Researcher: What surface does the nanobody cover on this target, ribosomal protein bS20 from Erysipelotrichaceae?

Target: MAIIASNAKRTKTNRKSEAANKSQRSSLKTSLRSFNSAIESGDKEKAEILFNQSNSLLDKSITSNIHHKNYVARKKSDLSLKLNSLK

Starting nanobody: QVQLVESGGGLVQAGGSLRLSCGASGTISSFDDMGWYRQASGKQRELVASIRSSGRTAYADSVKGRFTISRDNAKNTVYLQMNSLKPEDTAVYYCKADSETDRYDYEYWGQGTQVTVSS

Predicted starting complex, target first:
């Protein structure tokens, strides 16, 4: 009786974690695309907002084991350089 | 698969110039972002210059005014004109390309070409 309910809770938690990681990966991808679009259009205010959002999502990706810390460090540096190109 | 092949590296005296080229082989139709990175011995790989398919460029402060990036979208080829070279520009230079339509965020890298600037 209680064993069945406990197993169902654990299975639901595992599926919830997997869905959250997939959603997190998609959100990071969208944020990076939006950042590059703002860079392309020269919209510095939008690019700054998306820069901060993308850096936050990149940091979370380490904790979620989506990306390695070295990848994240390089991407953050790349975003900074691109943002600075807007003057 | 896609392979990036760099060319144009070598030994040059300070004040000299080099032109790097990077061509893509394989069946990918286009890249959104192409660029040049460099890695000096014992240091982290750093972005030197990038160029979007639109032609918008970005440069590291250390190379502004000396280096010019350009691309040929039809050939999926990126170039780096390096003028007024300094010994601190000595590094392995890597070509990188990516596509925003790539489901897995694959980054494509070349094997690198050595640039050595002697004083």
């Amino acid at each position: 009786m209680a064993i069945i309910a406990s197993n169902a809770k654990r299975t639901k938690t595992n599926r919830k974690s997997e869905a959250a990681n997939k959603s997190q990966r998609s959100s990071l991808k969208t944020s990076l695309r939006s950042f590059n679009s703002a860079i392309e259009s020269g919209d510095k205010e939008k690019a700054e907002i998306l820069f901060n959002q993308s850096n936050s999502l990149l940091d979370k990706s380490i904790t979620s084991n989506i990306h390695h810390k070295n990848y994240v460090a390089r991407k953050k540096s790349d975003l900074s350089l691109k943002l600075n190109s807007l003057k | 698969q896609v392979q990036l092949v760099e060319s144009g590296g070598g030994l040059v005296q300070a004040g000299g110039s080099l032109r790097l080229s990077c061509g893509a082989s394989g069946t990918i139709s286009s890249f959104d972002d192409m660029g040049w990175y460099r890695q000096a011995s014992g240091k982290q790989r750093e972005l030197v210059a990038s160029i979007r398919s639109s032609g918008r460029t970005a440069y590291a402060d250390s190379v502004k005014g000396r280096f010019t990036i350009s691309r040929d979208n039809a050939k999926n080829t990126v170039y780096l004109q390096m003028n007024s070279l300094k010994p601190e520009d000595t590094a392995v230079y890597y070509c990188k390309a990516d596509s925003e339509t790539d489901r897995y965020d694959y980054e494509y890298w070349g094997q690198g070409t050595q640039v050595t600037v002697s004083s």

Modeller: A mostly helical face, rich in lysine and arginine. On the target, K29 and R33 meet CDR3, N36, I39 and E40 meet CDR2, and R74, K75, D78, L81 and K82 face the framework and nearby loops. Numbering runs sequentially along each chain, without an antibody scheme. All structures here are predicted, and every outcome is computed from them rather than measured.

Researcher: The first variant swaps E100Q and E107D in the binder's CDR3. E100 hydrogen-bonds to target R33 and N36, while E107 lies against Y71 and forms salt bridges with R74 and K75.

Modeller: The modelled interface deteriorates sharply, so the starting design stays. No reliable pose emerges to inspect. A shorter acid may fall short of those basic residues, but the loss of charge at 100 could also matter.

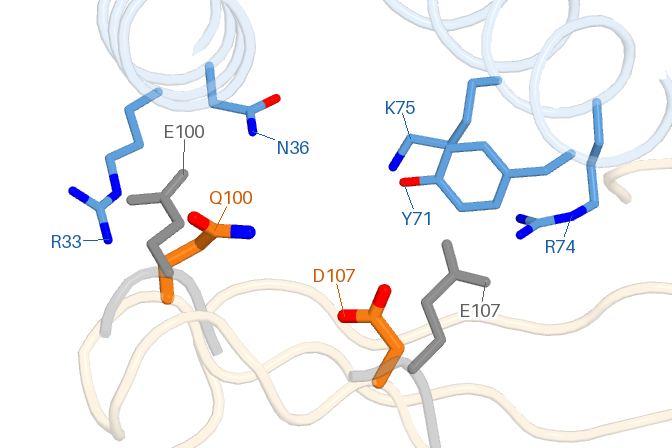
E107D and E100Q laid onto the earlier pose near target R33, N36, R74 and K75, with old side chains gray, new ones orange and target residues blue. Here and below, any dashes link polar atoms that lie close in one sampled model; the text follows the consensus of the predictions, so the two can differ.

Researcher: What about D33E, R56K and Y59S? D33 pairs with target K82, R56 contacts I39 and bonds to its backbone, and Y59 grazes L81.

Modeller: Predicted affinity rises, making this the best design so far. E33 keeps the K82 salt bridge, K56 rests against target E40, and the S59 backbone bonds to target S85. The pose shifts and binder D105 loses its salt bridge to K29, so the gain may reflect a better overall fit.

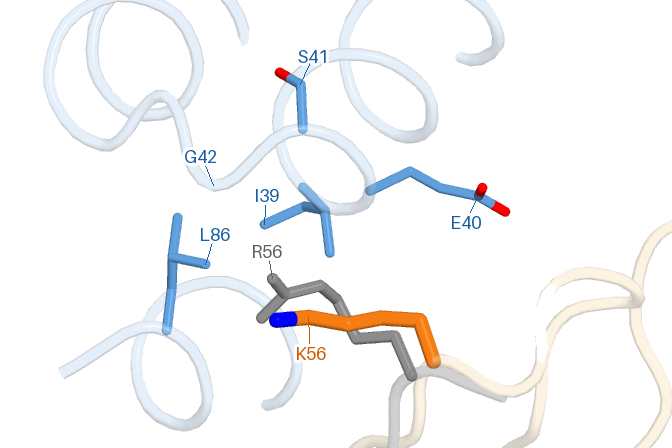
R56K beside target I39 and E40.

Researcher: From there, S54N, E100L and Y104Q? S54 and Y104 only brush target E40 and K29, while E100 contacts R33 and bonds to N36.

Modeller: The predicted effect is strongly negative, and all three are dropped. The binder's placement is too uncertain to read contacts from. Leucine cannot make a side-chain hydrogen bond to N36, which is one possible cause.

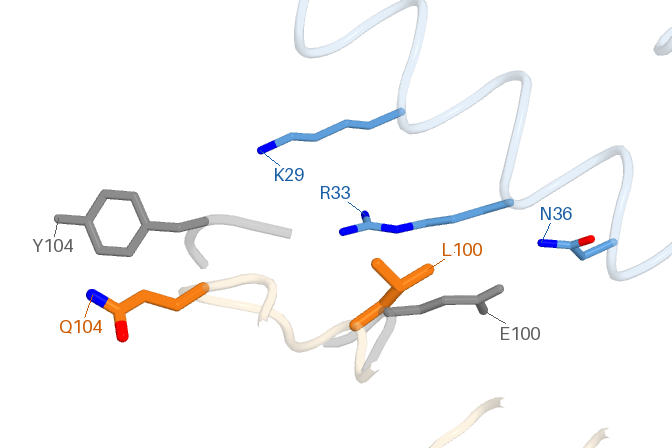
E100L and Y104Q laid onto the earlier pose near target K29, R33 and N36.

Researcher: And R52F with D98E? R52 lies against target N36 and forms a salt bridge with E40. D98 has no consistent partner.

Modeller: The modelled interface improves, and both carry forward. F52 covers target N36, I39 and E40, and E98 gains a salt bridge to K75. The ring plausibly buries more nonpolar surface while the longer acid reaches the lysine, though their shares cannot be separated.

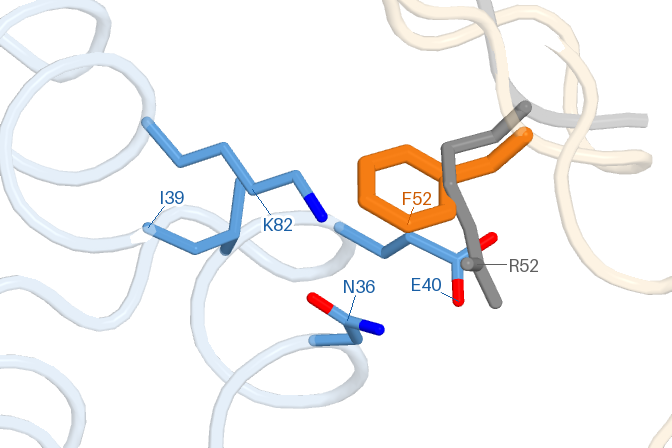
R52F among target N36, I39, E40 and K82.

Researcher: Next come F52L, S99R and Y104F. F52 covers that patch, S99 has no stable contact, and the Y104 backbone bonds to target K29.

Modeller: This is predicted to weaken binding greatly, and is set aside. L52 misses target I39, neither R99 nor F104 holds a contact, and binder E107 loses its bridge to K75, despite some gains elsewhere. Leucine may cover too little, and R99 adds positive charge near a basic surface.

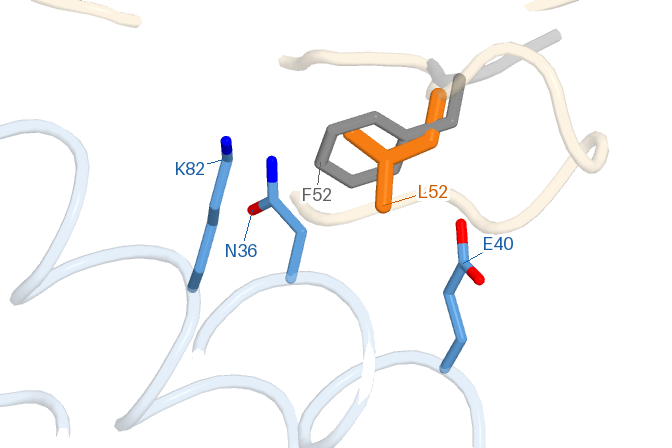
F52L near target N36, E40 and K82, with the old binder laid onto the new pose.

Researcher: How about S53G and S54T in CDR2? S53 skims target E40, and S54 hydrogen-bonds to it.

Modeller: Predicted affinity is essentially unchanged, so the serines stay. Both new residues just graze E40, and binder D102 loses a backbone bond to K29. Those bonds seem dispensable here.

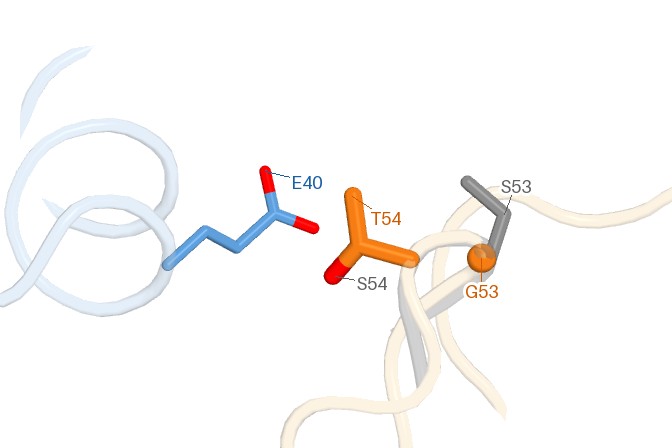
S54T and S53G beside target E40.

Researcher: Then S50P and E100Y? S50 hardly reaches target K82, and E100 rests against R33.

Modeller: The predicted effect is positive, and this becomes the best design so far. P50 presses against K82, which binder A58 no longer does. Y100 lies on target L32 and R33, with a backbone bond to R33 and a hydrogen bond to K75. Tyrosine probably suits a site offering both nonpolar surface and a polar partner, though proline may share the credit.

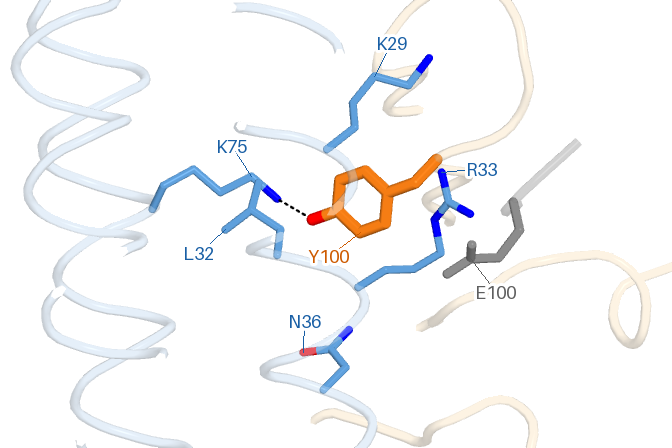
E100Y among target L32, R33, N36 and K75.

Researcher: What follows from P50S with Y104D? P50 sits against target K82, and Y104 brushes K29.

Modeller: Predicted affinity falls, and neither is kept. S50 scarcely meets K82, and D104 finds no lasting partner. Binder Y106 gains contact with K29, but F52 loses K82 and Y100 loses L32, hinting that proline helps seat both rings.

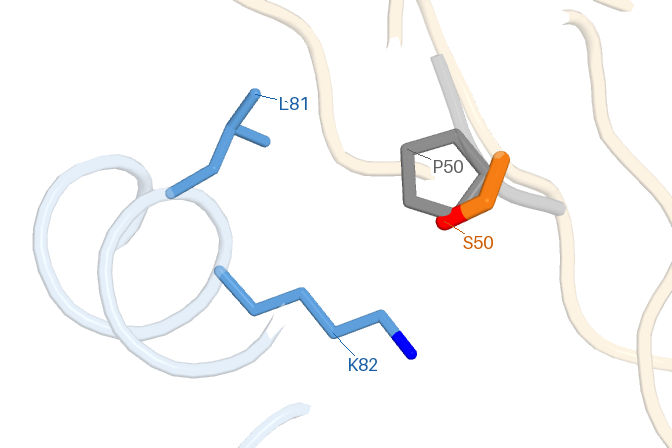
P50S near target L81 and K82.

Researcher: Consider F52G and Y100K. F52 spans target N36, I39, E40 and K82, while Y100 engages L32, R33 and K75.

Modeller: The modelled interface deteriorates severely, so both rings stay. G52 and K100 retain only glancing contact with E40 and R33 respectively, and binder E33 loses a bond to N36. Lost packing is the likely cause, perhaps compounded by lysine facing a basic patch.

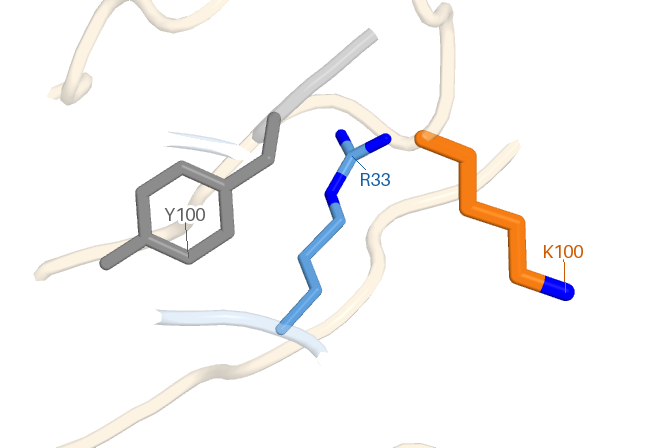
Y100K near target R33, with the old binder laid onto the new pose.

Researcher: And P50E with D102E? P50 contacts target K82, while D102 skims K29.

Modeller: Predicted affinity drops steeply, and the pair is discarded. E50 does form a salt bridge with K82, and E102 still skims K29. The contacts don't explain the drop, though burying a larger, charged group at 50 could be costly.

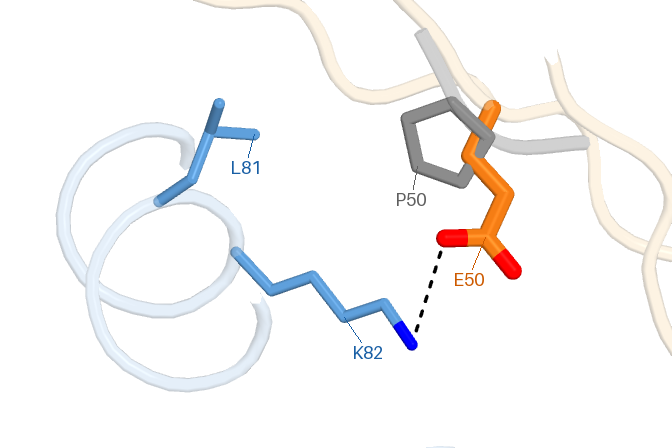
P50E near target L81 and K82.

Researcher: What about F52A and D105Q? F52 covers the patch around target I39, and D105 lies against K29.

Modeller: The predicted effect is heavily negative, so neither survives. A52 only brushes E40, while Q105 bonds to target Y71. Binder E33, S54 and E107 lose links to N36, E40 and K75 respectively. As with glycine, a small residue at 52 probably leaves a gap.

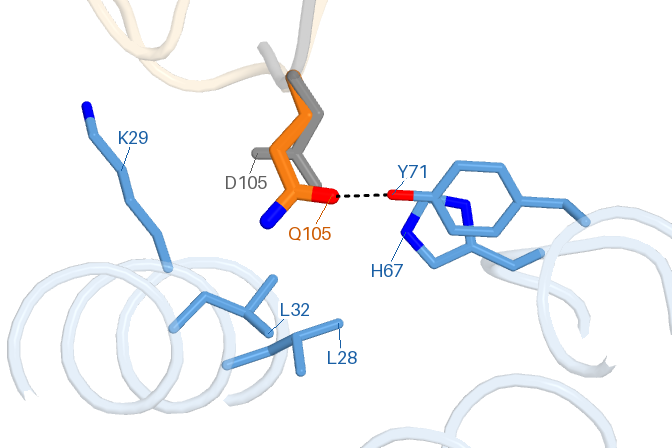
D105Q near target K29, L32 and Y71.

Researcher: Now D102R and Y104D, where both old residues lightly touch target K29?

Modeller: The modelled interface holds about level, and the best design so far stands. R102 bonds to K29 through its backbone, D104 has no steady partner, and binder Y106 settles against K29. This stretch seems tolerant of charge changes, which points toward P50S in the earlier loss with Y104D.

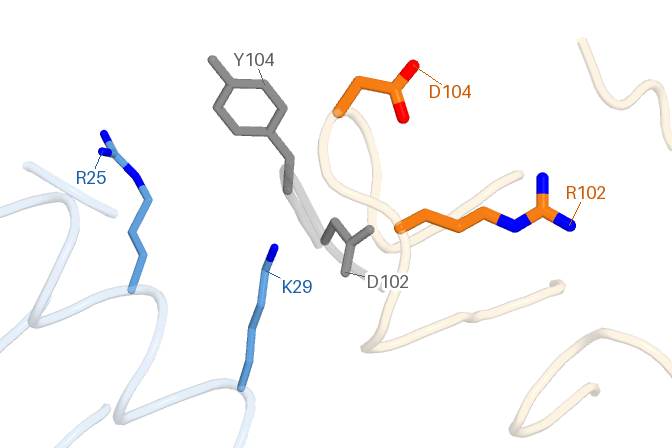
D102R and Y104D near target R25 and K29.

Researcher: Suppose P50S, R103E and Y104D come together. P50 contacts target K82, and the other two graze K29.

Modeller: That is predicted to weaken binding, and is not adopted. S50 loosens against K82 and Y100 again loses L32, although binder A58 regains K82. E103 makes a backbone bond to K29, and D104 is unengaged. The added acid apparently cannot offset the looser fit.

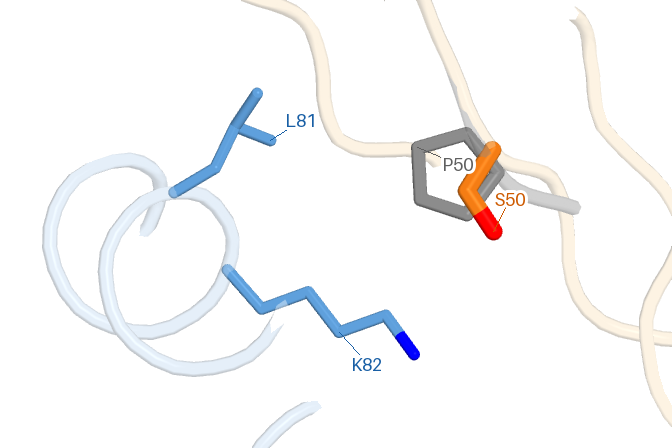
P50S beside target L81 and K82.

Researcher: And P50S, K96W and Y104D? P50 and Y104 start as before, while K96 sits close to the like charges of target R74 and K75.

Modeller: The predicted effect is roughly neutral, so nothing carries forward. S50, W96 and D104 make only light contacts. Both aromatic rings lose some packing, but binder Y37 gains a bond to R74 and T101 one to R33. Since P50S and Y104D fare worse without it, K96W seems to compensate, possibly by relieving repulsion.

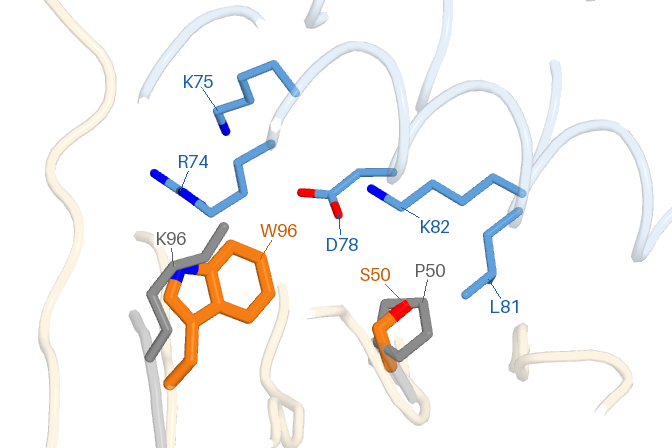
K96W and P50S near target R74, K75, D78 and K82.

Researcher: How do F52R, R103D and Y104D fare? F52 spans target N36, I39, E40 and K82, and the others skim K29.

Modeller: Predicted affinity declines, leaving the best design so far in place. R52 restores the E40 salt bridge but misses I39 and brings positive charge near K82. D103 grazes target R25 and K29, and D104 pairs with R25. Those ion pairs seem insufficient to replace the ring.

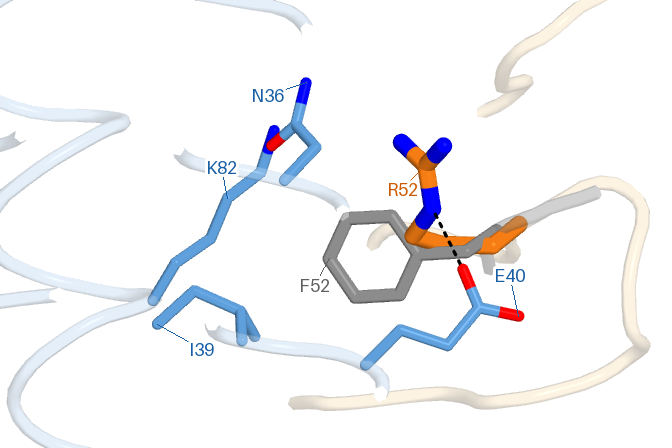
F52R among target N36, I39, E40 and K82.

Researcher: What of K56F and A58N? K56 rests on target E40, and A58 is in faint contact with S85.

Modeller: The modelled interface deteriorates markedly, and both are dropped. F56 covers I39 and E40, N58 bonds to S85, and binder D102 pairs with K29. However, S54 loses its backbone bond to E40 and E107 its bridge to K75. The cause is unclear, though losing a positive charge beside E40 may contribute.

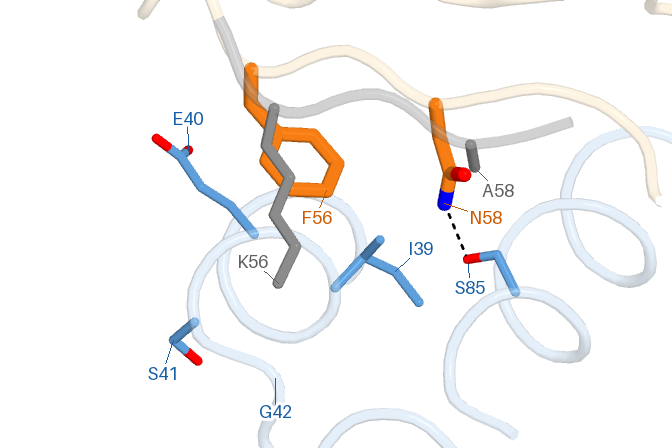
K56F and A58N near target I39, E40 and S85.

Researcher: And F52R with S59Y, both returning to starting residues? F52 covers the I39 patch on the target, and S59 brushes L81.

Modeller: This is predicted to weaken binding substantially, so neither returns. R52 again pairs with E40 while approaching K82, and Y59 still only brushes L81. Binder E33 loses N36 and Y100 loses L32, suggesting a disturbance beyond the swapped sites.

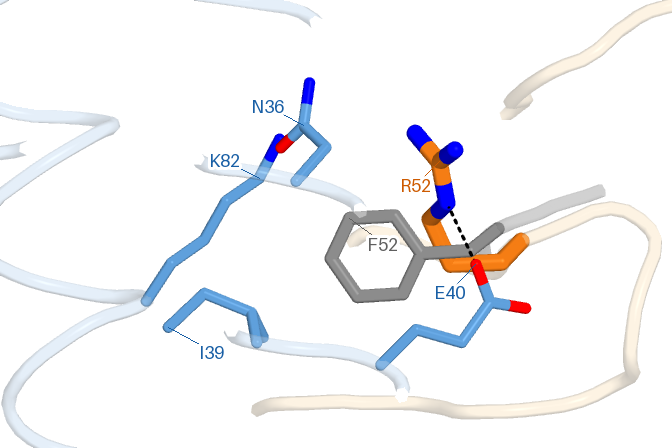
F52R beside target N36, I39, E40 and K82.

Researcher: Take E33Q, Y100F and Y104H. E33 bonds to target N36 and pairs with K82, Y100 contacts L32, R33 and K75, and Y104 grazes K29.

Modeller: The predicted effect is negative, and the variant is passed over. Q33 hydrogen-bonds to N36 and K82 but has no charge for a salt bridge. F100 lies on K29, L32 and R33 without the K75 bond, and H104 holds no contact. Either lost link to a lysine could matter.

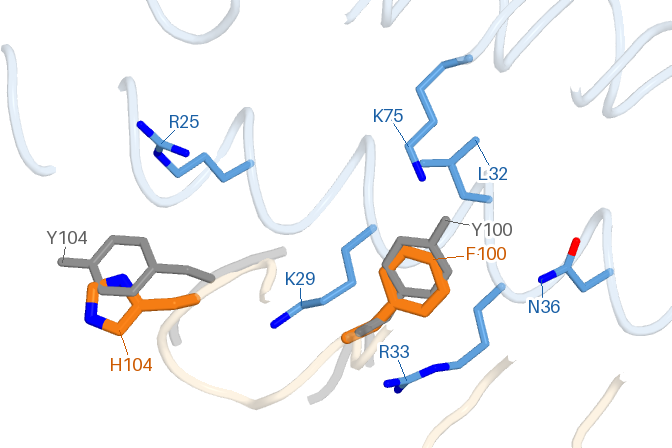
Y100F and Y104H near target K29, L32, R33 and K75.

Researcher: Which design is best overall?

Modeller: The one carrying D33E, S50P, R52F, R56K, Y59S, D98E and E100Y. Its predicted affinity is far above the start's, and its interface is modelled with confidence.

Final nanobody: QVQLVESGGGLVQAGGSLRLSCGASGTISSFDEMGWYRQASGKQRELVAPIFSSGKTASADSVKGRFTISRDNAKNTVYLQMNSLKPEDTAVYYCKAESYTDRYDYEYWGQGTQVTVSS

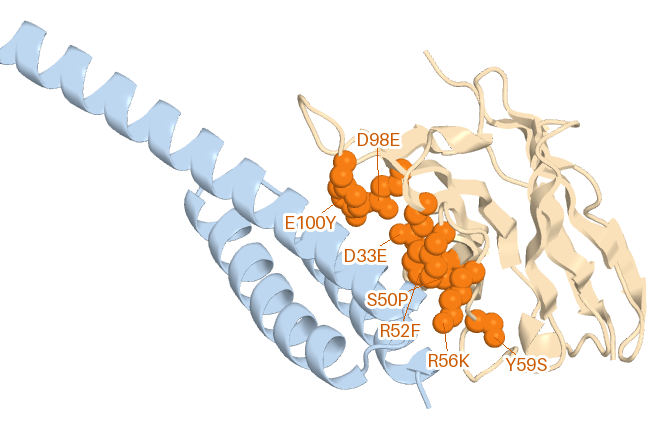
The final complex, with the target pale blue, the binder pale orange and side chains that differ from the start as orange spheres.

Researcher: So what does this target want from a binder?

Modeller: The predictions favor aromatic packing flanked by acids. On the binder, they favor phenylalanine at 52 over target N36, I39 and E40, tyrosine at 100 against L32, R33 and K75, and proline at 50 against K82. Glutamates at 33, 98 and 107 meet target K82, K75 and the R74–K75 pair respectively, while binder K56 sits by E40. Framework Y37, L47 and W109 cover target R74, D78 and L81.

Binder positions 53, 54, 102 and 104 look more forgiving, and removing the charge at 96 may help. The predictions disfavor smaller or charged residues at 52, serine or glutamate at 50, and giving up the tyrosine at 100, although these verdicts come from combined swaps. Avoid trading snug packing for a salt bridge, since every variant that does so at 50 or 52 has lower predicted affinity.